# Nanobody variants against Bacillus velezensis ribonuclease HIII

The target was the RNase H type-2 domain of ribonuclease HIII from Bacillus velezensis.

Target sequence: MSVIGSDEVGTGDYFGPITVACAYADKTKLSLMKELGVKDSKDLKDPQIIEIAKLLIKTIPYSLLVLKNEKYNQMQEKGMSQGKMKALLHNQAISNLLRKMNGVKPEAILIDQFAEPGIYFKHLSGRDIVKEKTFFSTKAESIHLSVAAASIIARYSFLIEMDKLSREAGMTIPKGAGPHVDEAAAKLIINKGEGALRTFTKLHFANTQKAKRLVER

Starting nanobody, numbered sequentially rather than by an antibody scheme: EVQLVESGGGLVQPGGSLTLSCAASGSTFSDYTMAWYRQAPGKKRELVAEIFTNDIPYYMDSVKGRFTISRDNAKNSVYLQMNSLRAEDTAVYYCAAFDNVIDSGGSEHWGQGTLVTVSS

Structure prediction before any mutation:
């Protein structure tokens, strides 16, 4: 079965972007993808993700979108939910990939489910919607390797962006939203000022106020 | 407000090489996916290569292994190194910038094009 798989990375991370990737795989590519090590991305460490993604981007058609922090914050401040951001990103990435495939049509499009399908499509009202043969599953990576490939590419893109942010900050920028992230954000404020948070973080997360309190101590 | 200016086109023999350049002005270059498209006589404009905001490249199969796209954010420039050129690569090459920012439906910007002719 030929499938476009789509996935996103970064929605739960205080620092860094949201990345969305989609990837096309047909029967002719499945054995090669397995040989490259494509599998459920949860079973892969960051070095493996980087290694596999570098090979994947030369092997299969894909599309990638990176929603960086400054634009994320602008959209959030205008009232846009993460759910809508994700729907718009998935739809646009899939549309871009279909356009690059020059009339080659997948038998299915499989999106890693982050919302009820009705809500996903409602978020896309007023847009050009890719809806034909589009399916959703919370277990999408186990259904088709194209979703696992999309996950790996999206995570690779996220890691690239986190590395760039670390270089700009002069310090390691952590993943996640736990207390160690609050501490890293406080160091960033001390080193670069409170205004730097706009380009490094998702400002509306509770971590912002926790970091500011840490600086005041 | 983004303006794109291509250069580097010309006449080259089969098997030869050319480097195309595209200079961008008037915007935050690092927020754009940059791309090269081409249009051969009598054909539709087609994607050749693109480079995403995180510097990951994408190539169409017809140019994989022969062409290399790169970007230099300090110079607001994108490049296309074209090696092992063939007659079928003859086209007007266009630089494009896509702000695939989803809240506005995205914006796209195009250069005027530069002609590449591959001929004996």
């Amino acid at each position: 079965m030929s499938v476009i798989g789509s996935d996103e990375v970064g929605t739960g991370d205080y620092f860094g972007p949201i990345t969305v990737a989609c990837a096309y795989a047909d029967k002719t590519k499945l054995s090669l993808m397995k040989e490259l090590g494509v599998k459920d991305s949860k079973d892969l460490k960051d070095p493996q993700i980087i290694e596999i993604a570098k090979l994947l981007i030369k092997t299969i058609p894909y599309s990638l979108l990176v929603l960086k922090n400054e634009k994320y914050n602008q959209m959030q401040e205008k009232g846009m939910s993460q759910g809508k951001m994700k729907a718009l990103l998935h739809n646009q990435a899939i549309s871009n990939l279909l356009r690059k495939m020059n009339g080659v049509k997948p038998e299915a499009i499989l999106i890693d489910q982050f919302a009820e399908p009705g809500i996903y499509f409602k978020h896309l009202s007023g847009r050009d919607i890719v809806k034909e043969k589009t399916f959703f599953s919370t277990k999408a990576e186990s259904i088709h390797l194209s979703v696992a490939a999309a996950s790996i590419i999206a995570r690779y893109s996220f890691l690239i962006e986190m590395d760039k942010l670390s270089r700009e900050a002069g310090m390691t920028i952590p993943k996640g939203a736990g207390p160690h992230v609050d501490e890293a954000a406080a160091k960033l404020i001390i080193n670069k000022g409170e205004g730097a948070l706009r380009t490094f973080t998702k400002l509306h997360f509770a971590n912002t106020q926790k970091a500011k309190r840490l600086v005041e101590r | 407000e983004v303006q794109l200016v291509e250069s580097g086109g010309g006449l080259v023999q089969p098997g030869g090489s050319l480097t195309l350049s595209c200079a961008a002005s008037g915007s935050t270059f690092s927020d754009y996916t940059m791309a090269w498209y081409r249009q051969a006589p009598g054909k539709k404009r087609e994607l050749v290569a693109e480079i995403f905001t995180n510097d990951i490249p994408y190539y169409m199969d017809s140019v994989k292994g022969r062409f290399t796209i790169s970007r230099d954010n300090a110079k607001n420039s994108v490049y296309l190194q074209m090696n092992s050129l063939r007659a079928e690569d003859t086209a007007v090459y266009y630089c494009a910038a896509f702000d695939n920012v989803i809240d506005s439906g995205g914006s796209e910007h195009w250069g005027q094009g530069t002609l590449v002719t591959v001929s004996s």

All structures and outcomes here are model predictions, and none was tested experimentally.

## CDR2 against the target's strand and neighbouring helix

Round 1 tried N54→R in the binder's CDR2, and our model suggested that it greatly hindered recognition of the target. N54 had hydrogen-bonded to target S157 and rested against E161. The arginine formed a salt bridge with E161, but it also brought positive charge close to target K68 and K164, and binder D55 lost its salt bridge to K164. Repulsion from the lysines probably outweighed the new pairing. The starting design was retained.

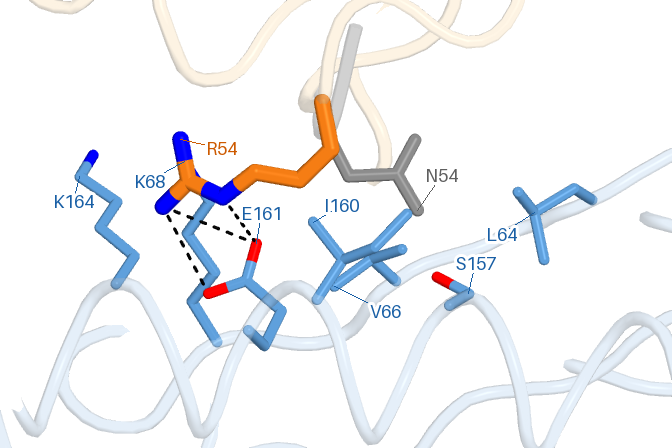
N54→R, with the old side chain in gray, the new one in orange and target residues including K68, S157, E161 and K164 in blue. These views use one predicted model apiece and draw its polar contacts as dashes; the discussion ignores those that don't recur across predictions.

In round 2, predicted affinity for the I56→M variant went up. Both side chains lay against Y156, S157 and I160 on a target helix, but methionine traded contact with target I57 for Y62 and L64 on the adjacent strand. Its longer, more flexible chain may have fitted this largely hydrophobic patch better. The gain came even though binder D55 again lost its salt bridge to target K164. M56 was carried forward.

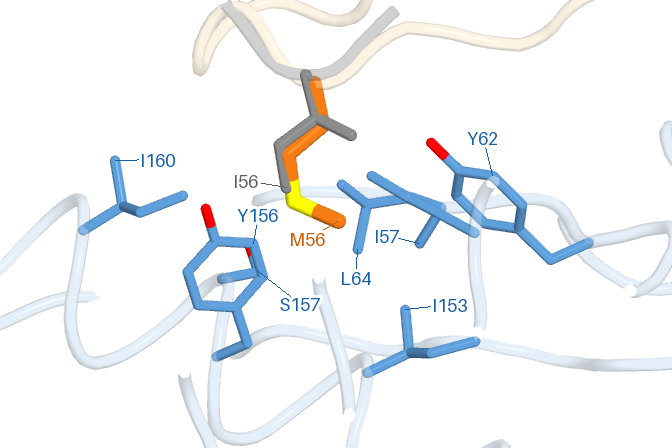
I56→M among target I57, Y62, L64, Y156, S157 and I160.

Round 3 made F52→Y in CDR2, and all told the variant was predicted to bind about as well as the best design so far. The ring stayed on target Y62 and L64 but left S63, and the added hydroxyl hydrogen-bonded to target K100. Elsewhere, binder D103 lost its salt bridge to target K71, so gains and losses may have cancelled. F52 was kept.

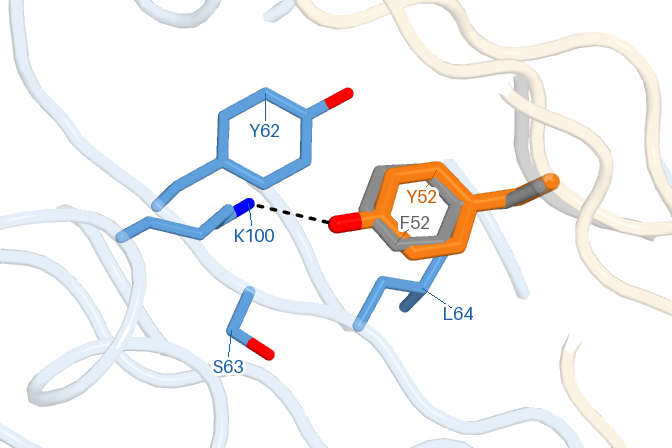
F52→Y beside target Y62, S63, L64 and K100.

## The CDR3 contacts and the aromatic site on the strand

Applied to this binder in round 4, I102→F was predicted to be neutral for binding. In CDR3, I102 had sat in a hydrophobic cluster of target M75, M85, L88 and L89. Phenylalanine reached L67 and M80 as well, but the backbone hydrogen bonds from binder positions 102 and 103 to target R127 disappeared. The larger ring seemed to gain packing at the cost of the loop's polar anchoring, and it was not adopted.

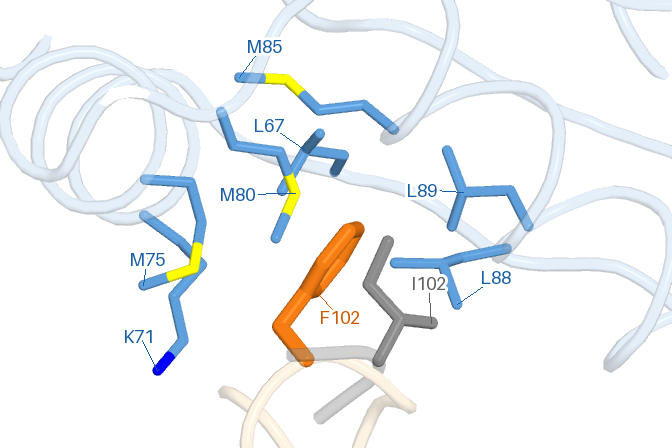
I102→F among target L67, M75, M80, M85, L88 and L89.

Round 5 combined F52→Y + S107→T, which our model suggested hindered recognition of the target. Y52 hydrogen-bonded to target K100 and the backbone of L64, while CDR3 position 107 had no lasting contact as either residue. Some hydrogen bonds and a salt bridge appeared elsewhere, but binder K64 lost its bond to the backbone of target K58, and binder N100 and D103 came away from target L65 and M75, respectively. Because F52→Y alone had been neutral, the threonine or the combination may have shifted CDR3. The pair was dropped.

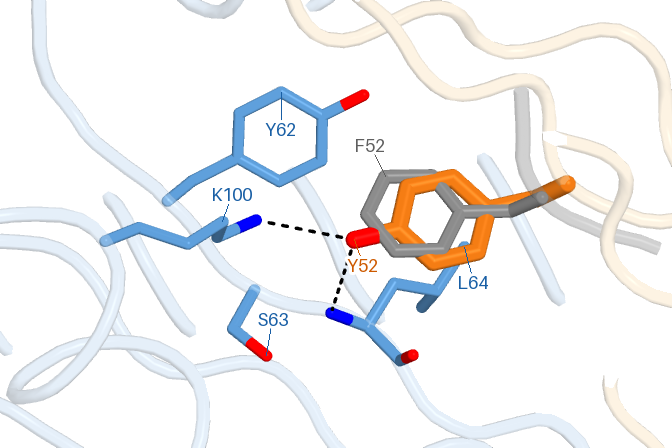
F52→Y in round 5, with target Y62, S63, L64 and K100.

In round 6, predicted affinity for the N100→R variant went down. This CDR3 residue kept its contact with target L65 and gained a hydrogen bond to N96, but its charge now lay near target R99. Binder D103 also lost its hold on target M75 and R127. As at position 54, placing an arginine beside a positive target residue probably cost more than its new bond returned. N100 stayed.

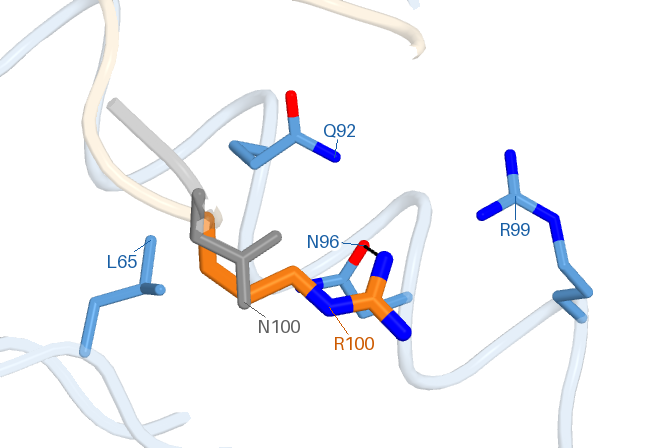
N100→R near target L65, Q92, N96 and R99.

Round 7 made V101→D in CDR3, and all told the variant was expected to bind the target more strongly. Valine had only grazed target K71, whereas aspartate formed a salt bridge with it. Binder D103 gained another with target K78, and binder M56 picked up contact with target I57. An acidic side chain appeared to suit these helical lysines better than a small hydrophobic one. The best design so far now carried M56 and D101.

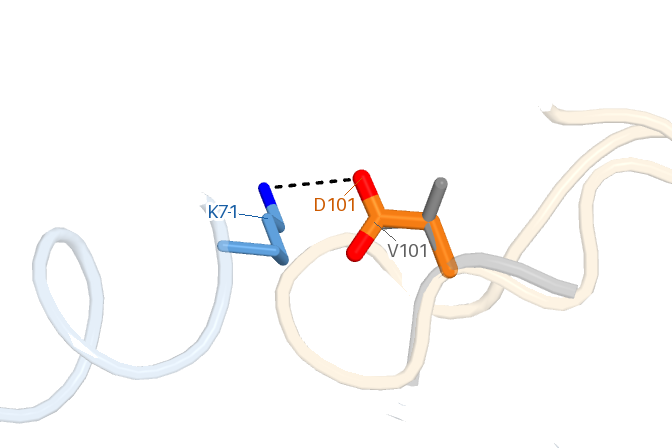
V101→D next to target K71.

## CDR2 around target Y62

Applied to this binder in round 8, the reversal M56→I was predicted to be neutral for binding. Isoleucine held on to target L64, Y156, S157 and I160 but lost I57 and Y62, while binder N54 gained a hydrogen bond to target E161 that may have compensated. The advantage of methionine in round 2 therefore seemed to depend on the rest of the binder. M56 remained in place.

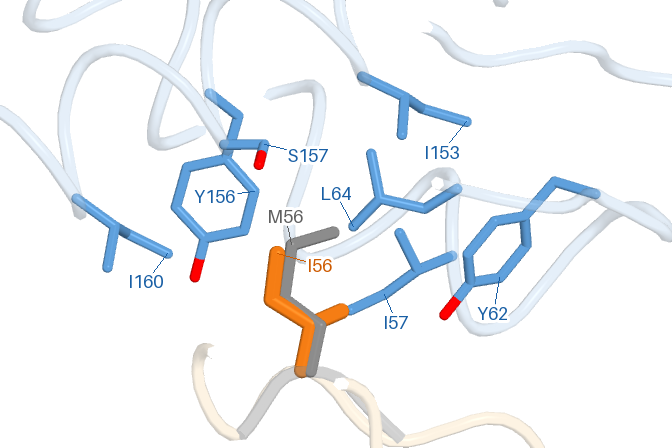
M56→I among target I57, Y62, L64, Y156, S157 and I160.

In round 9, predicted affinity for the P57→M variant stayed about the same. This CDR2 position hydrogen-bonded to target Y62 through its backbone, and methionine preserved that bond without adding a contact. Neighbouring M56 slipped off target I57. A backbone interaction can be indifferent to the side chain, which probably explained the tolerance. Proline was retained.

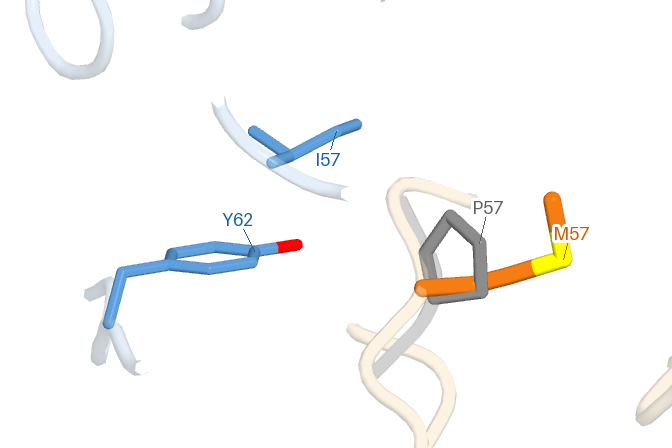
P57→M beside target I57 and Y62.

## CDR3 around target R127

Round 10 tried G105→P, and our model suggested that it hindered recognition of the target. The glycine had only brushed target R127, and proline made no persistent contact. The losses lay elsewhere in the loop, where binder N100 gave up a hydrogen bond it had by then formed with target N96, and binder D103 lost its backbone bond to R127. Proline restricts the backbone far more than glycine, so it may have disfavoured the loop shape that supported those bonds. G105 was kept.

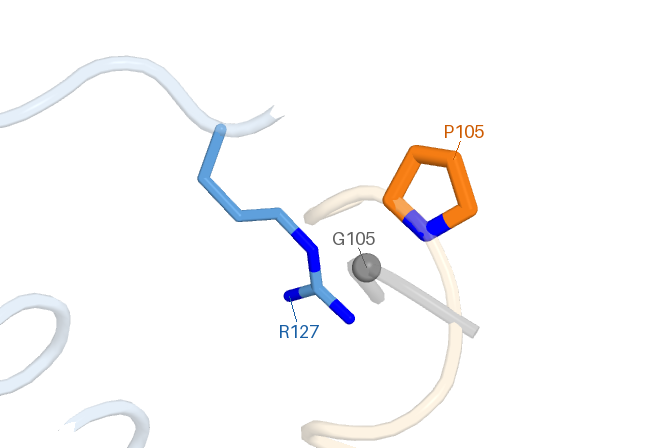
G105→P near target R127.

In round 11, predicted affinity for the I102→Y variant went down sharply. Isoleucine had nestled among target M75, M85, L88 and L89, with its backbone bonded to R127. The tyrosine variant could not be placed reliably on the target, so its contacts could not explain the result. Since phenylalanine had been tolerated in an earlier background, one possibility was the cost of burying a hydroxyl among hydrophobic side chains. The mutation was discarded.

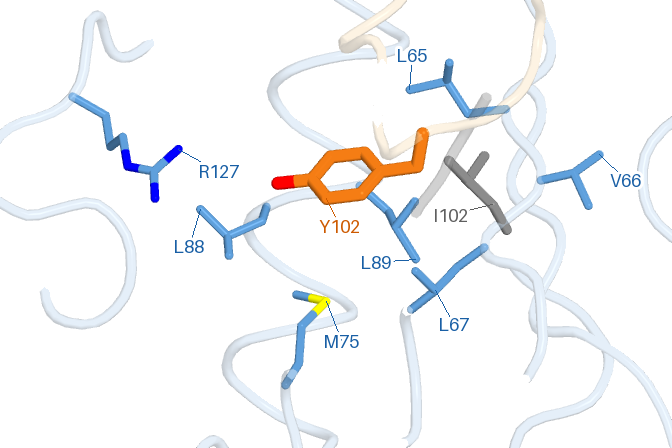
I102→Y, with the old binder laid onto the new pose, near target L67, M75, L88, L89 and R127.

## CDR2 and the CDR3 flank facing target Q92

Applied to this binder in round 12, M56→I + G106→Y was predicted to be neutral for binding. G106 in CDR3 had made no stable contact, while tyrosine lay against target Q92 and R99 and hydrogen-bonded to R99. Binder N100 also reached target Q92, and binder I102 reached target L67. At position 56, isoleucine kept the hydrophobic contacts but lost target S157. The contacts did not make clear why the broader interface brought no net gain, and the pair was not adopted.

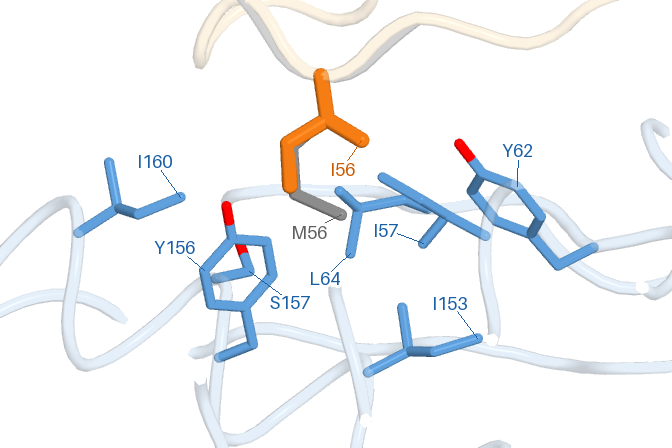
M56→I in round 12, with target I57, Y62, L64, Y156, S157 and I160.

Round 13 combined F52→Y + G106→Y, which our model suggested slightly enhanced recognition of the target. Y52 preserved the ring's contacts with target Y62, S63 and L64 and added hydrogen bonds to target K100 and the backbone of Y62. Y106 again lay against target Q92 and bonded to R99, and no contact was lost elsewhere. Neither mutation was tried alone in this background, so the small gain could be assigned only to the pair. Both joined M56 and D101 in the best design so far.

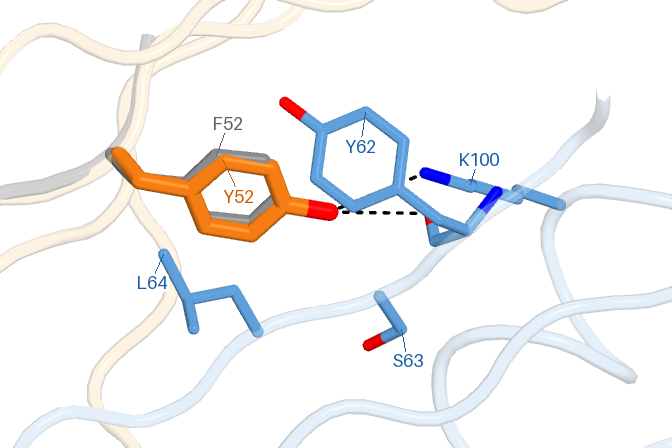
F52→Y in round 13, with target Y62, S63, L64 and K100.

In round 14, predicted affinity for the Y52→W variant stayed about the same. Tryptophan covered the same stretch of target strand, from Y62 to L64. It exchanged the tyrosine's hydrogen bonds for a bond to the L64 backbone, while binder I102 gained contact with target K71 and M80. The site seemed able to accommodate different aromatic rings with different polar partners. Y52 was retained.

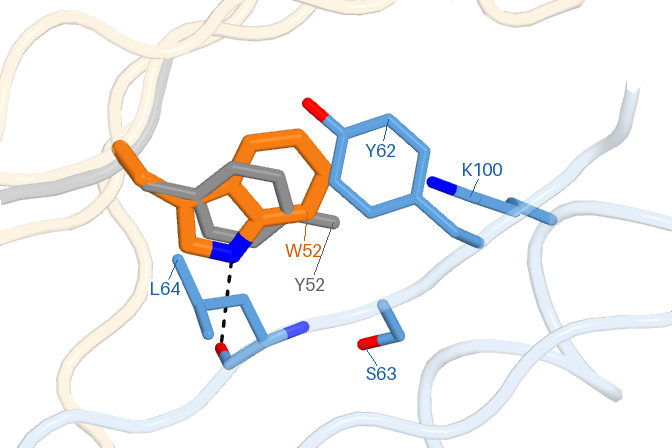
Y52→W beside target Y62, S63, L64 and K100.

Round 15 made N54→S, and all told the variant was predicted to bind much as before. Serine kept the hydrogen bond to target S157 and the contact with I160, and it also bonded to E161. Binder S30 and D31 engaged target K68 and binder T53 bonded to target K164, while M56 lost contact with target Y62. The extra polar contacts brought no clear benefit, but a small neutral residue appeared to fit where arginine had not. N54 stayed.

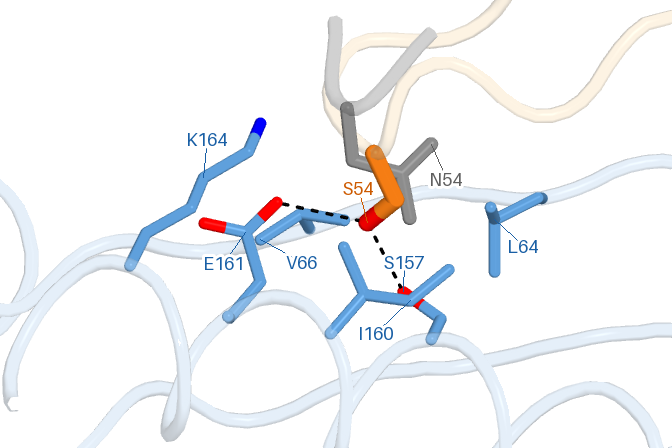
N54→S near target S157, I160, E161 and K164.

Applied to this binder in round 16, Y52→F + N100→Q was predicted to be slightly detrimental to binding. Glutamine reproduced the asparagine's contacts with target L65, Q92 and N96. Phenylalanine stayed on the strand but could not hydrogen-bond to target K100 or the backbone of Y62, although binder N54 and D55 gained bonds to target K164. The missing hydroxyl was a plausible cause, but its effect could not be separated from that of the longer side chain at position 100. The pair was dropped.

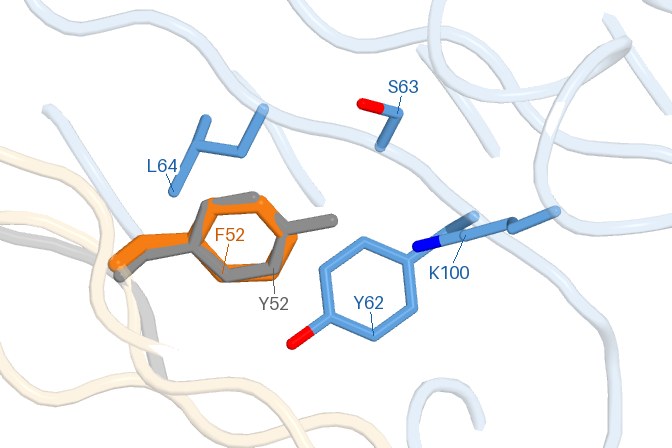
Y52→F beside target Y62, S63, L64 and K100.

## The whole interface

The best design overall carried F52→Y + I56→M + V101→D + G106→Y. It was predicted to bind far better than the starting nanobody, and its interface was modelled with confidence.

Final sequence: EVQLVESGGGLVQPGGSLTLSCAASGSTFSDYTMAWYRQAPGKKRELVAEIYTNDMPYYMDSVKGRFTISRDNAKNSVYLQMNSLRAEDTAVYYCAAFDNDIDSGYSEHWGQGTLVTVSS

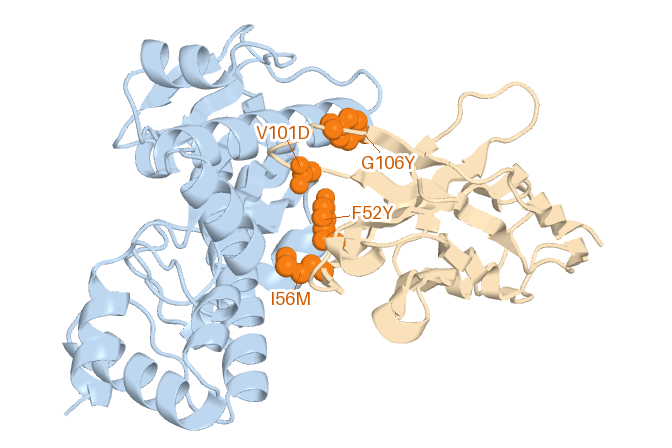
The final complex, with the target in pale blue, the binder in pale orange and the side chains that differ from the start as orange spheres.

In CDR2, the predictions favored an aromatic residue at position 52 against the target strand from Y62 to L64, with at most a small, context-dependent edge for tyrosine. Position 56 suited a hydrophobic side chain between that strand and target Y156 and I160, where methionine matched or beat isoleucine. Position 54 suited a small, neutral hydrogen-bonding residue facing target S157, and position 57 contributed through its backbone. Binder L47, E50 and Y58 met target K100 but were never varied.

In CDR3, the predictions favored aspartate at position 101 opposite target K71, alongside binder D103 opposite target K78. They also favored a nonpolar residue at 102, isoleucine or phenylalanine, against target M75, M85, L88 and L89. A neutral amide at 100 met target N96, and tyrosine at 106 reached target Q92 and R99, though its modest predicted benefit appeared only together with Y52.

The changes to avoid, according to the predictions, were arginine at binder positions 54 and 100, both close to positive target residues, along with tyrosine at 102, proline at 105 and the pair F52→Y + S107→T. Added contacts often left predicted binding unchanged, and the favored variants all preserved the CDR3 backbone bonds to target R127.